Student: The target is the bacterial ribonuclease VapC: MIAEVLIDTNVLVYAYDGREPRKQARALETLGPLVATGRGVLSAQVLGEWYRAVTRKLRPALSSADAASQAAALLRAWRVFPVTPLVVLEATRGARDHRLDYWDAQIWATARLNQVSVVLSEDFADGRTLEGVRFRDPFARSFTSAELGI

The starting minibinder is: MLSEKGRKLSEEKEEIFKELLGVLFKRYEIPNSIKARIILAAGAFMSEFDEKGLKEIKELIEDIKKNPEKYKKIDEVMKEVEEIRKRARERRR

Structure prediction before any mutation:
Amino acid sequence: MIAEVLIDTNVLVYAYDGREPRKQARALETLGPLVATGRGVLSAQVLGEWYRAVTRKLRPALSSADAASQAAALLRAWRVFPVTPLVVLEATRGARDHRLDYWDAQIWATARLNQVSVVLSEDFADGRTLEGVRFRDPFARSFTSAELGI
Amino acid sequence: MLSEKGRKLSEEKEEIFKELLGVLFKRYEIPNSIKARIILAAGAFMSEFDEKGLKEIKELIEDIKKNPEKYKKIDEVMKEVEEIRKRARERRR
Repeated sequence: MIAEVLIDTNVLVYAYDGREPRKQARALETLGPLVATGRGVLSAQVLGEWYRAVTRKLRPALSSADAASQAAALLRAWRVFPVTPLVVLEATRGARDHRLDYWDAQIWATARLNQVSVVLSEDFADGRTLEGVRFRDPFARSFTSAELGI
Repeated sequence: MLSEKGRKLSEEKEEIFKELLGVLFKRYEIPNSIKARIILAAGAFMSEFDEKGLKEIKELIEDIKKNPEKYKKIDEVMKEVEEIRKRARERRR
């Protein structure tokens, strides 16, 4: 069984953000091997949030056509989990039980219900484990890609 | 985990992918938005390529090195990569 790693939106967006060259480099160094080995996974939530970020917040912004084309390419290249009704229910429980913002709880729920034990995110407390799902900040100075086996 | 044969094939795919990226980034001025598009969409390269497709990619890499005038623009290389990917996909259907 290959240990999969779920990528949160902020990490994915940094890969496109030339204004943050250090974080962009770290994101690409981490994400490239994950997609190449088939270990990196996304959620439909992440793709939607990414689209909004790269068309609205990124400087320079991707055009709507380029962002849509890239979203389709990511969907083909990455395993992408749907947001099912069960994920929503689990997210409401996670938000309540772990005091998570709802959208963070939905990322957590997606990982948990799909048996993904690691989430890469800048937003969660680095190293925190919630019901078997470990959150790692790939931009923390303590992080090394070797800990993911890449 | 993968069998010994599967693990060796997976390692060869990764090496070929890294070599392709190295050639592309050495030869072409690539905007940041396109760099991410290449790297993060290249999972199709690893997941969709069979042994024949990987051999065709290796041959493309060598052709680029030997015949740089044939590949003046990155679009020409990406077109060839996509054609190789399509053939590998069709072989699996």

Tutor: Every structure and binding effect we discuss is computed, not measured.

Student: The first trial changes binder arginine 37 to tyrosine and leucine 40 to phenylalanine. Arg37 touches target Gln70, while Leu40 lies against target Tyr16, Leu28 and Leu31 and hydrogen-bonds to the backbone of Trp78. What happens?

Tutor: The design ranks far better, and both mutations stay. Tyr37 rests on target Ala73. Phe40 keeps the leucine's packing partners and now packs against target Leu12, Leu74 and Trp78, without the hydrogen bond. Its ring probably fills this hydrophobic pocket more fully, though neither mutation can be credited alone.

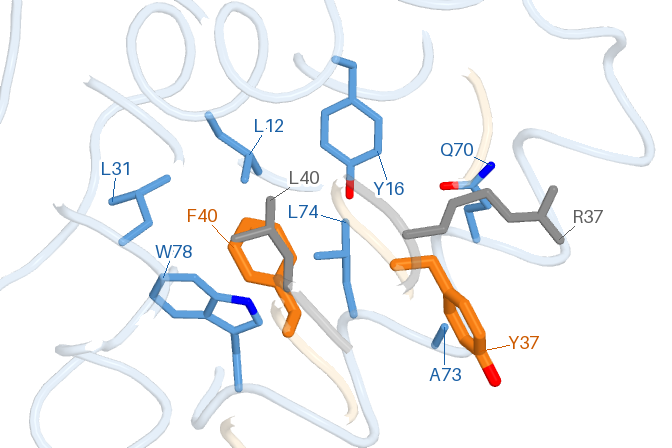
Binder Arg37 to tyrosine and Leu40 to phenylalanine, with old side chains gray, new ones orange, and target residues, including Tyr16, Ala73 and Trp78, blue. Here and below, any dashes link polar atoms that lie close in one sampled model; only those that persist from model to model count as bonds in the text.

Student: What about serine 47 to lysine? This binder serine nestles against target Ala36, and their backbones share a hydrogen bond.

Tutor: Predicted binding is reduced, so serine stays. Lysine still touches target Ala36 but trades that bond for one to the backbone of target Ala77. A long side chain may sit less comfortably here.

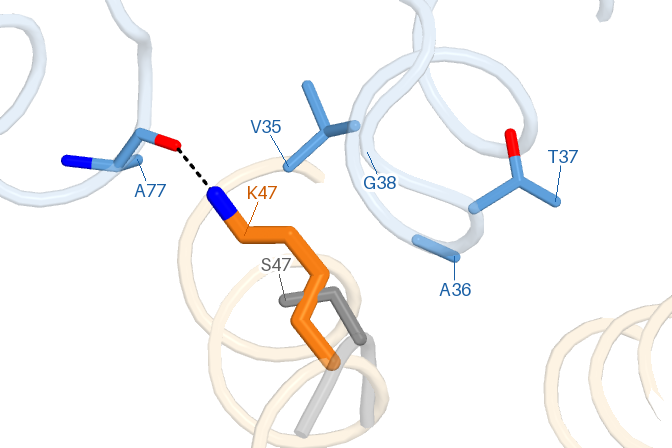
Binder Ser47 to lysine, near target Ala36 and Ala77.

Student: Binder methionine 46 only grazes target Ala36. How does methionine 46 to isoleucine compare?

Tutor: It ranks better and is carried forward. Isoleucine makes the same faint contact, so the interface offers no clear explanation.

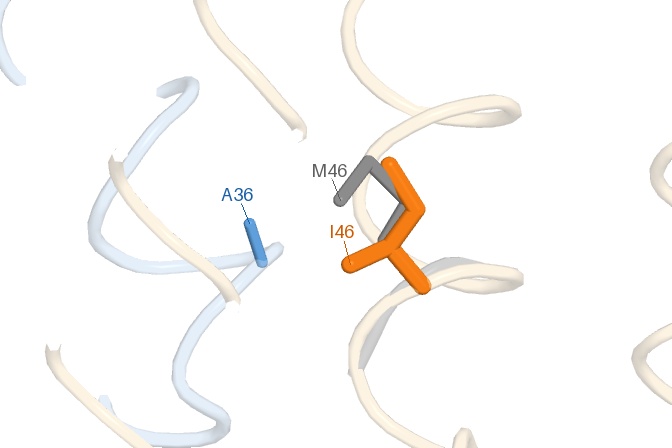
Binder Met46 to isoleucine, beside target Ala36.

Student: With Ile46 next door, how does binder serine 47 to lysine fare? The serine is still bonded to target Ala36.

Tutor: The predicted effect is negative, and the mutation is dropped. Lysine again switches the bond to target Ala77 and also touches Gly38, while binder Lys35 and Phe40 lose contact with target Leu28.

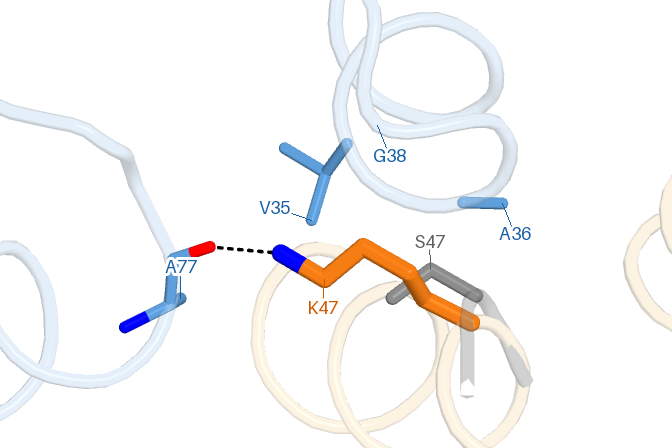
Binder Ser47 to lysine, with target Ala36, Gly38 and Ala77.

Student: In the binder's first helix, lysine 13 hardly reaches target Ala36. What does lysine 13 to tyrosine do?

Tutor: It is predicted to be severely damaging, so lysine remains. The variant cannot be placed reliably on the target, leaving no contacts to explain why.

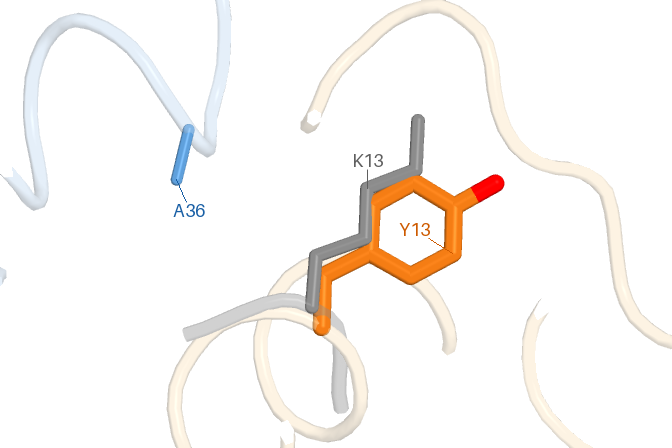
Binder Lys13 to tyrosine near target Ala36, with the variant laid onto the earlier design's pose.

Student: And tyrosine 37 to histidine, where the binder's ring rests on target Ala73?

Tutor: That ranks far worse than the best design so far, which keeps its tyrosine. Histidine touches target Gln70 instead, as arginine did, and the binder shifts. Its Phe40 gains target Val35 but loses Leu28, and its Glu14 and Ser47 lose packing too. The smaller, more polar ring seems a poorer cover for the alanine's methyl group.

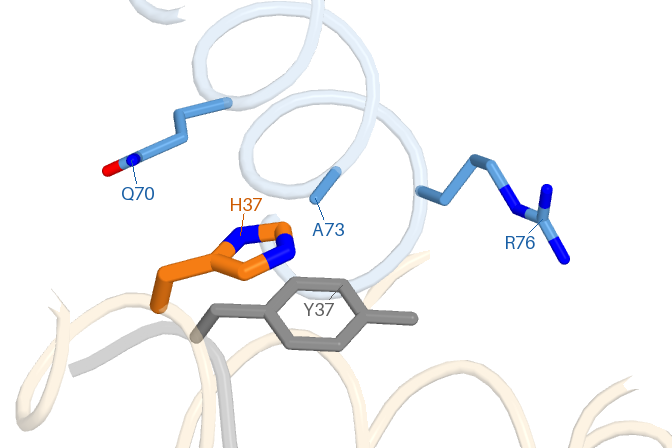
Binder Tyr37 to histidine, with target Gln70, Ala73 and Arg76.

Student: Binder Ser33, in a loop, has a backbone hydrogen bond with target Gln70. What about serine 33 to asparagine?

Tutor: Predicted binding is essentially unchanged, and the mutation is not adopted. The bond persists, so either small polar residue appears to serve.

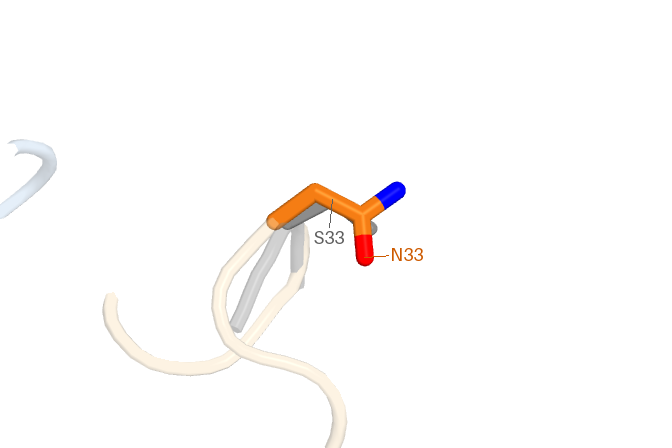
Binder Ser33 to asparagine, with no target residue close enough to draw.

Student: Does phenylalanine 49 to leucine matter? That binder loop residue has no lasting contact with the target.

Tutor: It is predicted to be advantageous and joins the design. Leucine makes no steady contact either, but binder Ile46 now settles against target Ala36. The benefit may be indirect, through how the loop positions the neighboring helix.

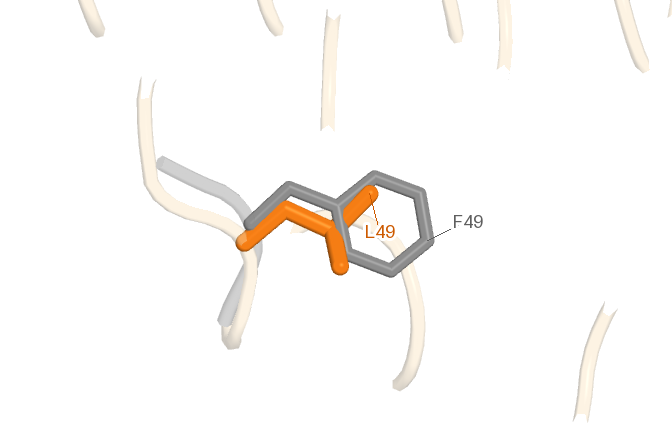
Binder Phe49 to leucine, with no target residue within drawing range.

Student: With Leu49 present, what comes of binder serine 47 to lysine, at the hydrogen bond to target Ala36?

Tutor: The variant ranks worse and is set aside. Lysine touches target Ala36 and Gly38 and bonds to Ala77, which apparently does not make up for the serine's close fit.

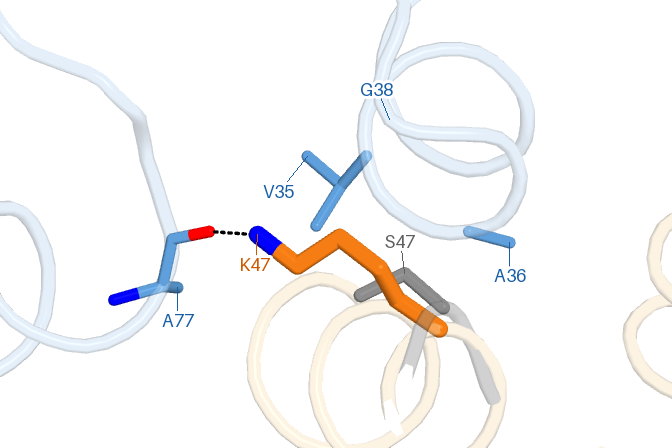
Binder Ser47 to lysine, alongside target Ala36, Gly38 and Ala77.

Student: Binder Phe17 lies across target Gly32, Pro33 and Ala36. How about phenylalanine 17 to tryptophan?

Tutor: This is expected to reduce affinity sharply, so Phe17 stays. Tryptophan covers the same residues, and binder Glu14 reaches target Pro33, but binder Ile46 loses target Ala36. Perhaps the larger ring props the binder away from this shallow surface.

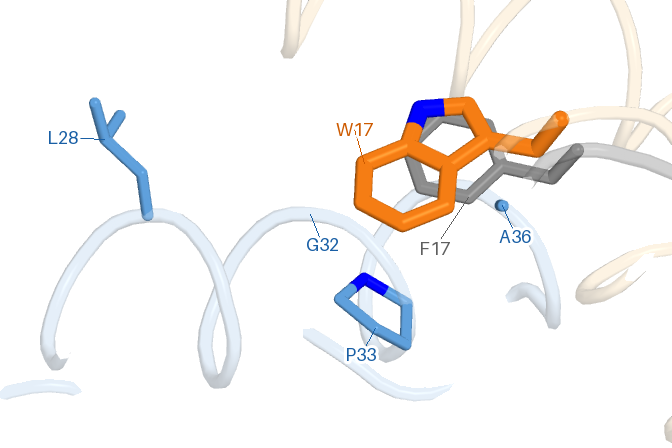
Binder Phe17 to tryptophan, against target Gly32, Pro33 and Ala36.

Student: Binder Glu14 leans on target Ile150. What does glutamate 14 to leucine bring?

Tutor: It is predicted to be tolerated, with no real gain, and is not kept. Leucine touches target Pro33 as well as Ile150, but target Ala36 loses its packing with binder Ile46 and its hydrogen bond with binder Ser47. These changes may cancel out.

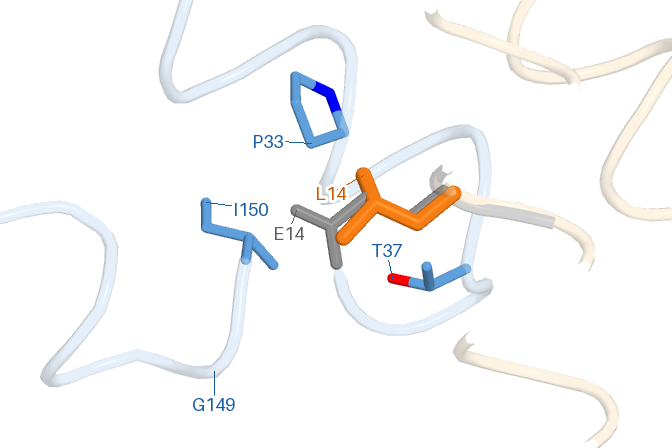
Binder Glu14 to leucine, near target Pro33 and Ile150.

Student: And serine 10 to leucine? This binder serine just brushes target Thr37.

Tutor: Predicted binding is improved, making this the best design so far. Leucine packs against target Ile2, Thr37 and Ile150, while binder Glu14 moves from Ile150 to Pro33. The leucine likely buries nonpolar surface that serine is too short to reach.

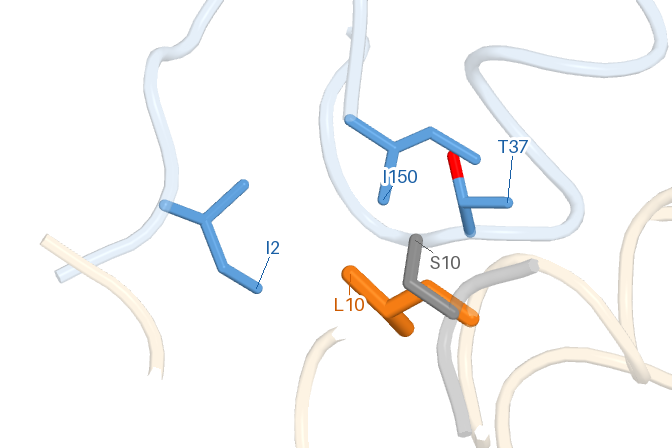
Binder Ser10 to leucine, among target Ile2, Thr37 and Ile150.

Student: Now that Leu10 is in place, what about binder serine 47 to lysine? Serine still packs and bonds with target Ala36.

Tutor: The predicted effect is negative, so serine is retained. Lysine makes its familiar contacts with target Ala36, Gly38 and Ala77, and binder Leu10 yields target Ile150 to Glu14. The Leu14 variant loses the same backbone bond without a net penalty, so lysine's bulk or charge may also matter.

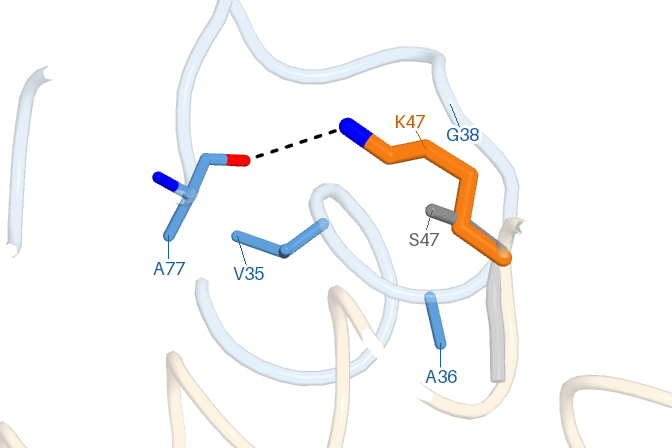
Binder Ser47 to lysine, next to target Ala36, Gly38 and Ala77.

Student: Here two binder mutations come together: leucine 10 to histidine and isoleucine 46 to phenylalanine. Leu10 touches target Ile2, Thr37 and Ile150, and Ile46 touches target Ala36.

Tutor: The pair ranks far worse, and neither is kept. His10 holds target Ile2 and Thr37 but loses Ile150, while Phe46 still meets target Ala36. Histidine may be too polar or phenylalanine too bulky, but their effects cannot be separated.

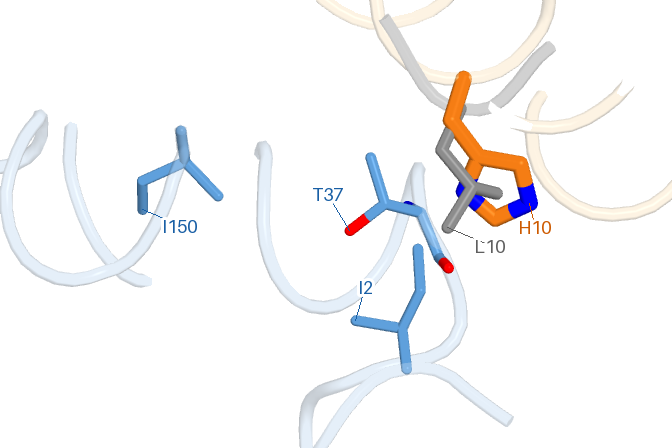
Binder Leu10 to histidine, with target Ile2, Thr37 and Ile150.

Student: The binder's own Ala36 sits against target Ala15 and Tyr16. What happens with alanine 36 to isoleucine?

Tutor: It is predicted to be highly damaging, and alanine stays. Isoleucine keeps target Tyr16 but exchanges Ala15 for Leu28. Binder Asn32 loses its hydrogen bond to target Gln24, and binder Leu10 loses target Ile150. The branched side chain probably crowds a spot suited to a methyl group.

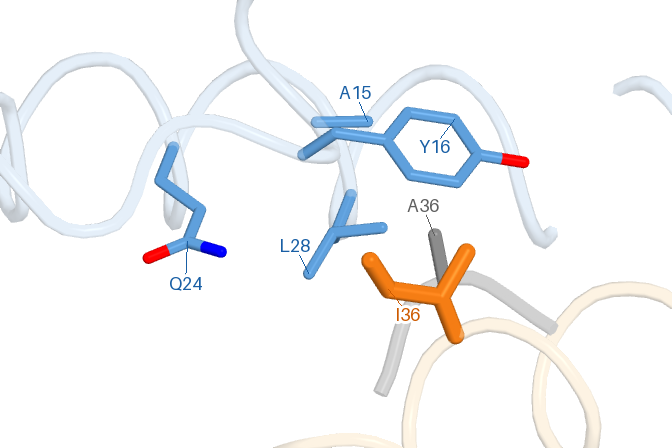
Binder Ala36 to isoleucine, with target Ala15, Tyr16, Gln24 and Leu28.

Student: Which design comes out best overall?

Tutor: The one carrying Leu10, Tyr37, Phe40, Ile46 and Leu49. It ranks far better than the start, and its interface is predicted with confidence: MLSEKGRKLLEEKEEIFKELLGVLFKRYEIPNSIKAYIIFAAGAFISELDEKGLKEIKELIEDIKKNPEKYKKIDEVMKEVEEIRKRARERRR

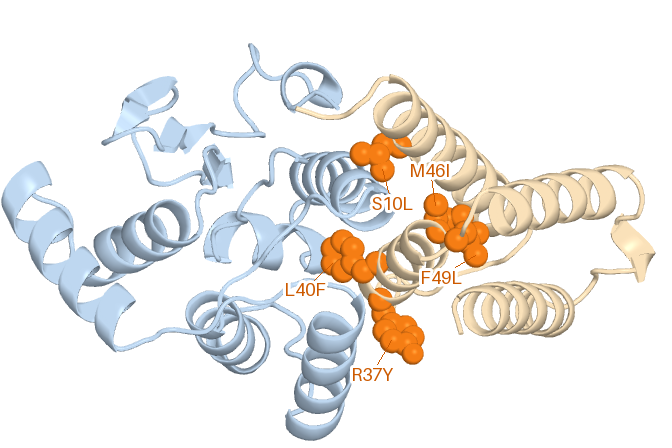
The final complex, with the target pale blue, the binder pale orange and the side chains that differ from the start as orange spheres.

Student: So what does this target want from a binder?

Tutor: The predictions favor nonpolar side chains matched to the space available. On the binder's second helix, Phe40 fills the pocket of target Leu12, Tyr16, Leu28, Leu31, Leu74 and Trp78, and Tyr37 covers target Ala73. From the first helix, Phe17 lies over target Gly32, Pro33 and Ala36, and Leu10 reaches target Ile2, Thr37 and Ile150.

Small residues are favored at binder positions 36 and 47, where the chains come close, and binder Asn32 supplies a hydrogen bond to target Gln24. Binder Ile46 and Leu49 are preferred for less obvious reasons, while positions 14 and 33 show some latitude.

The predictions argue against tyrosine at binder position 13, tryptophan at 17, isoleucine at 36, histidine at 37, lysine at 47, and His10 combined with Phe46.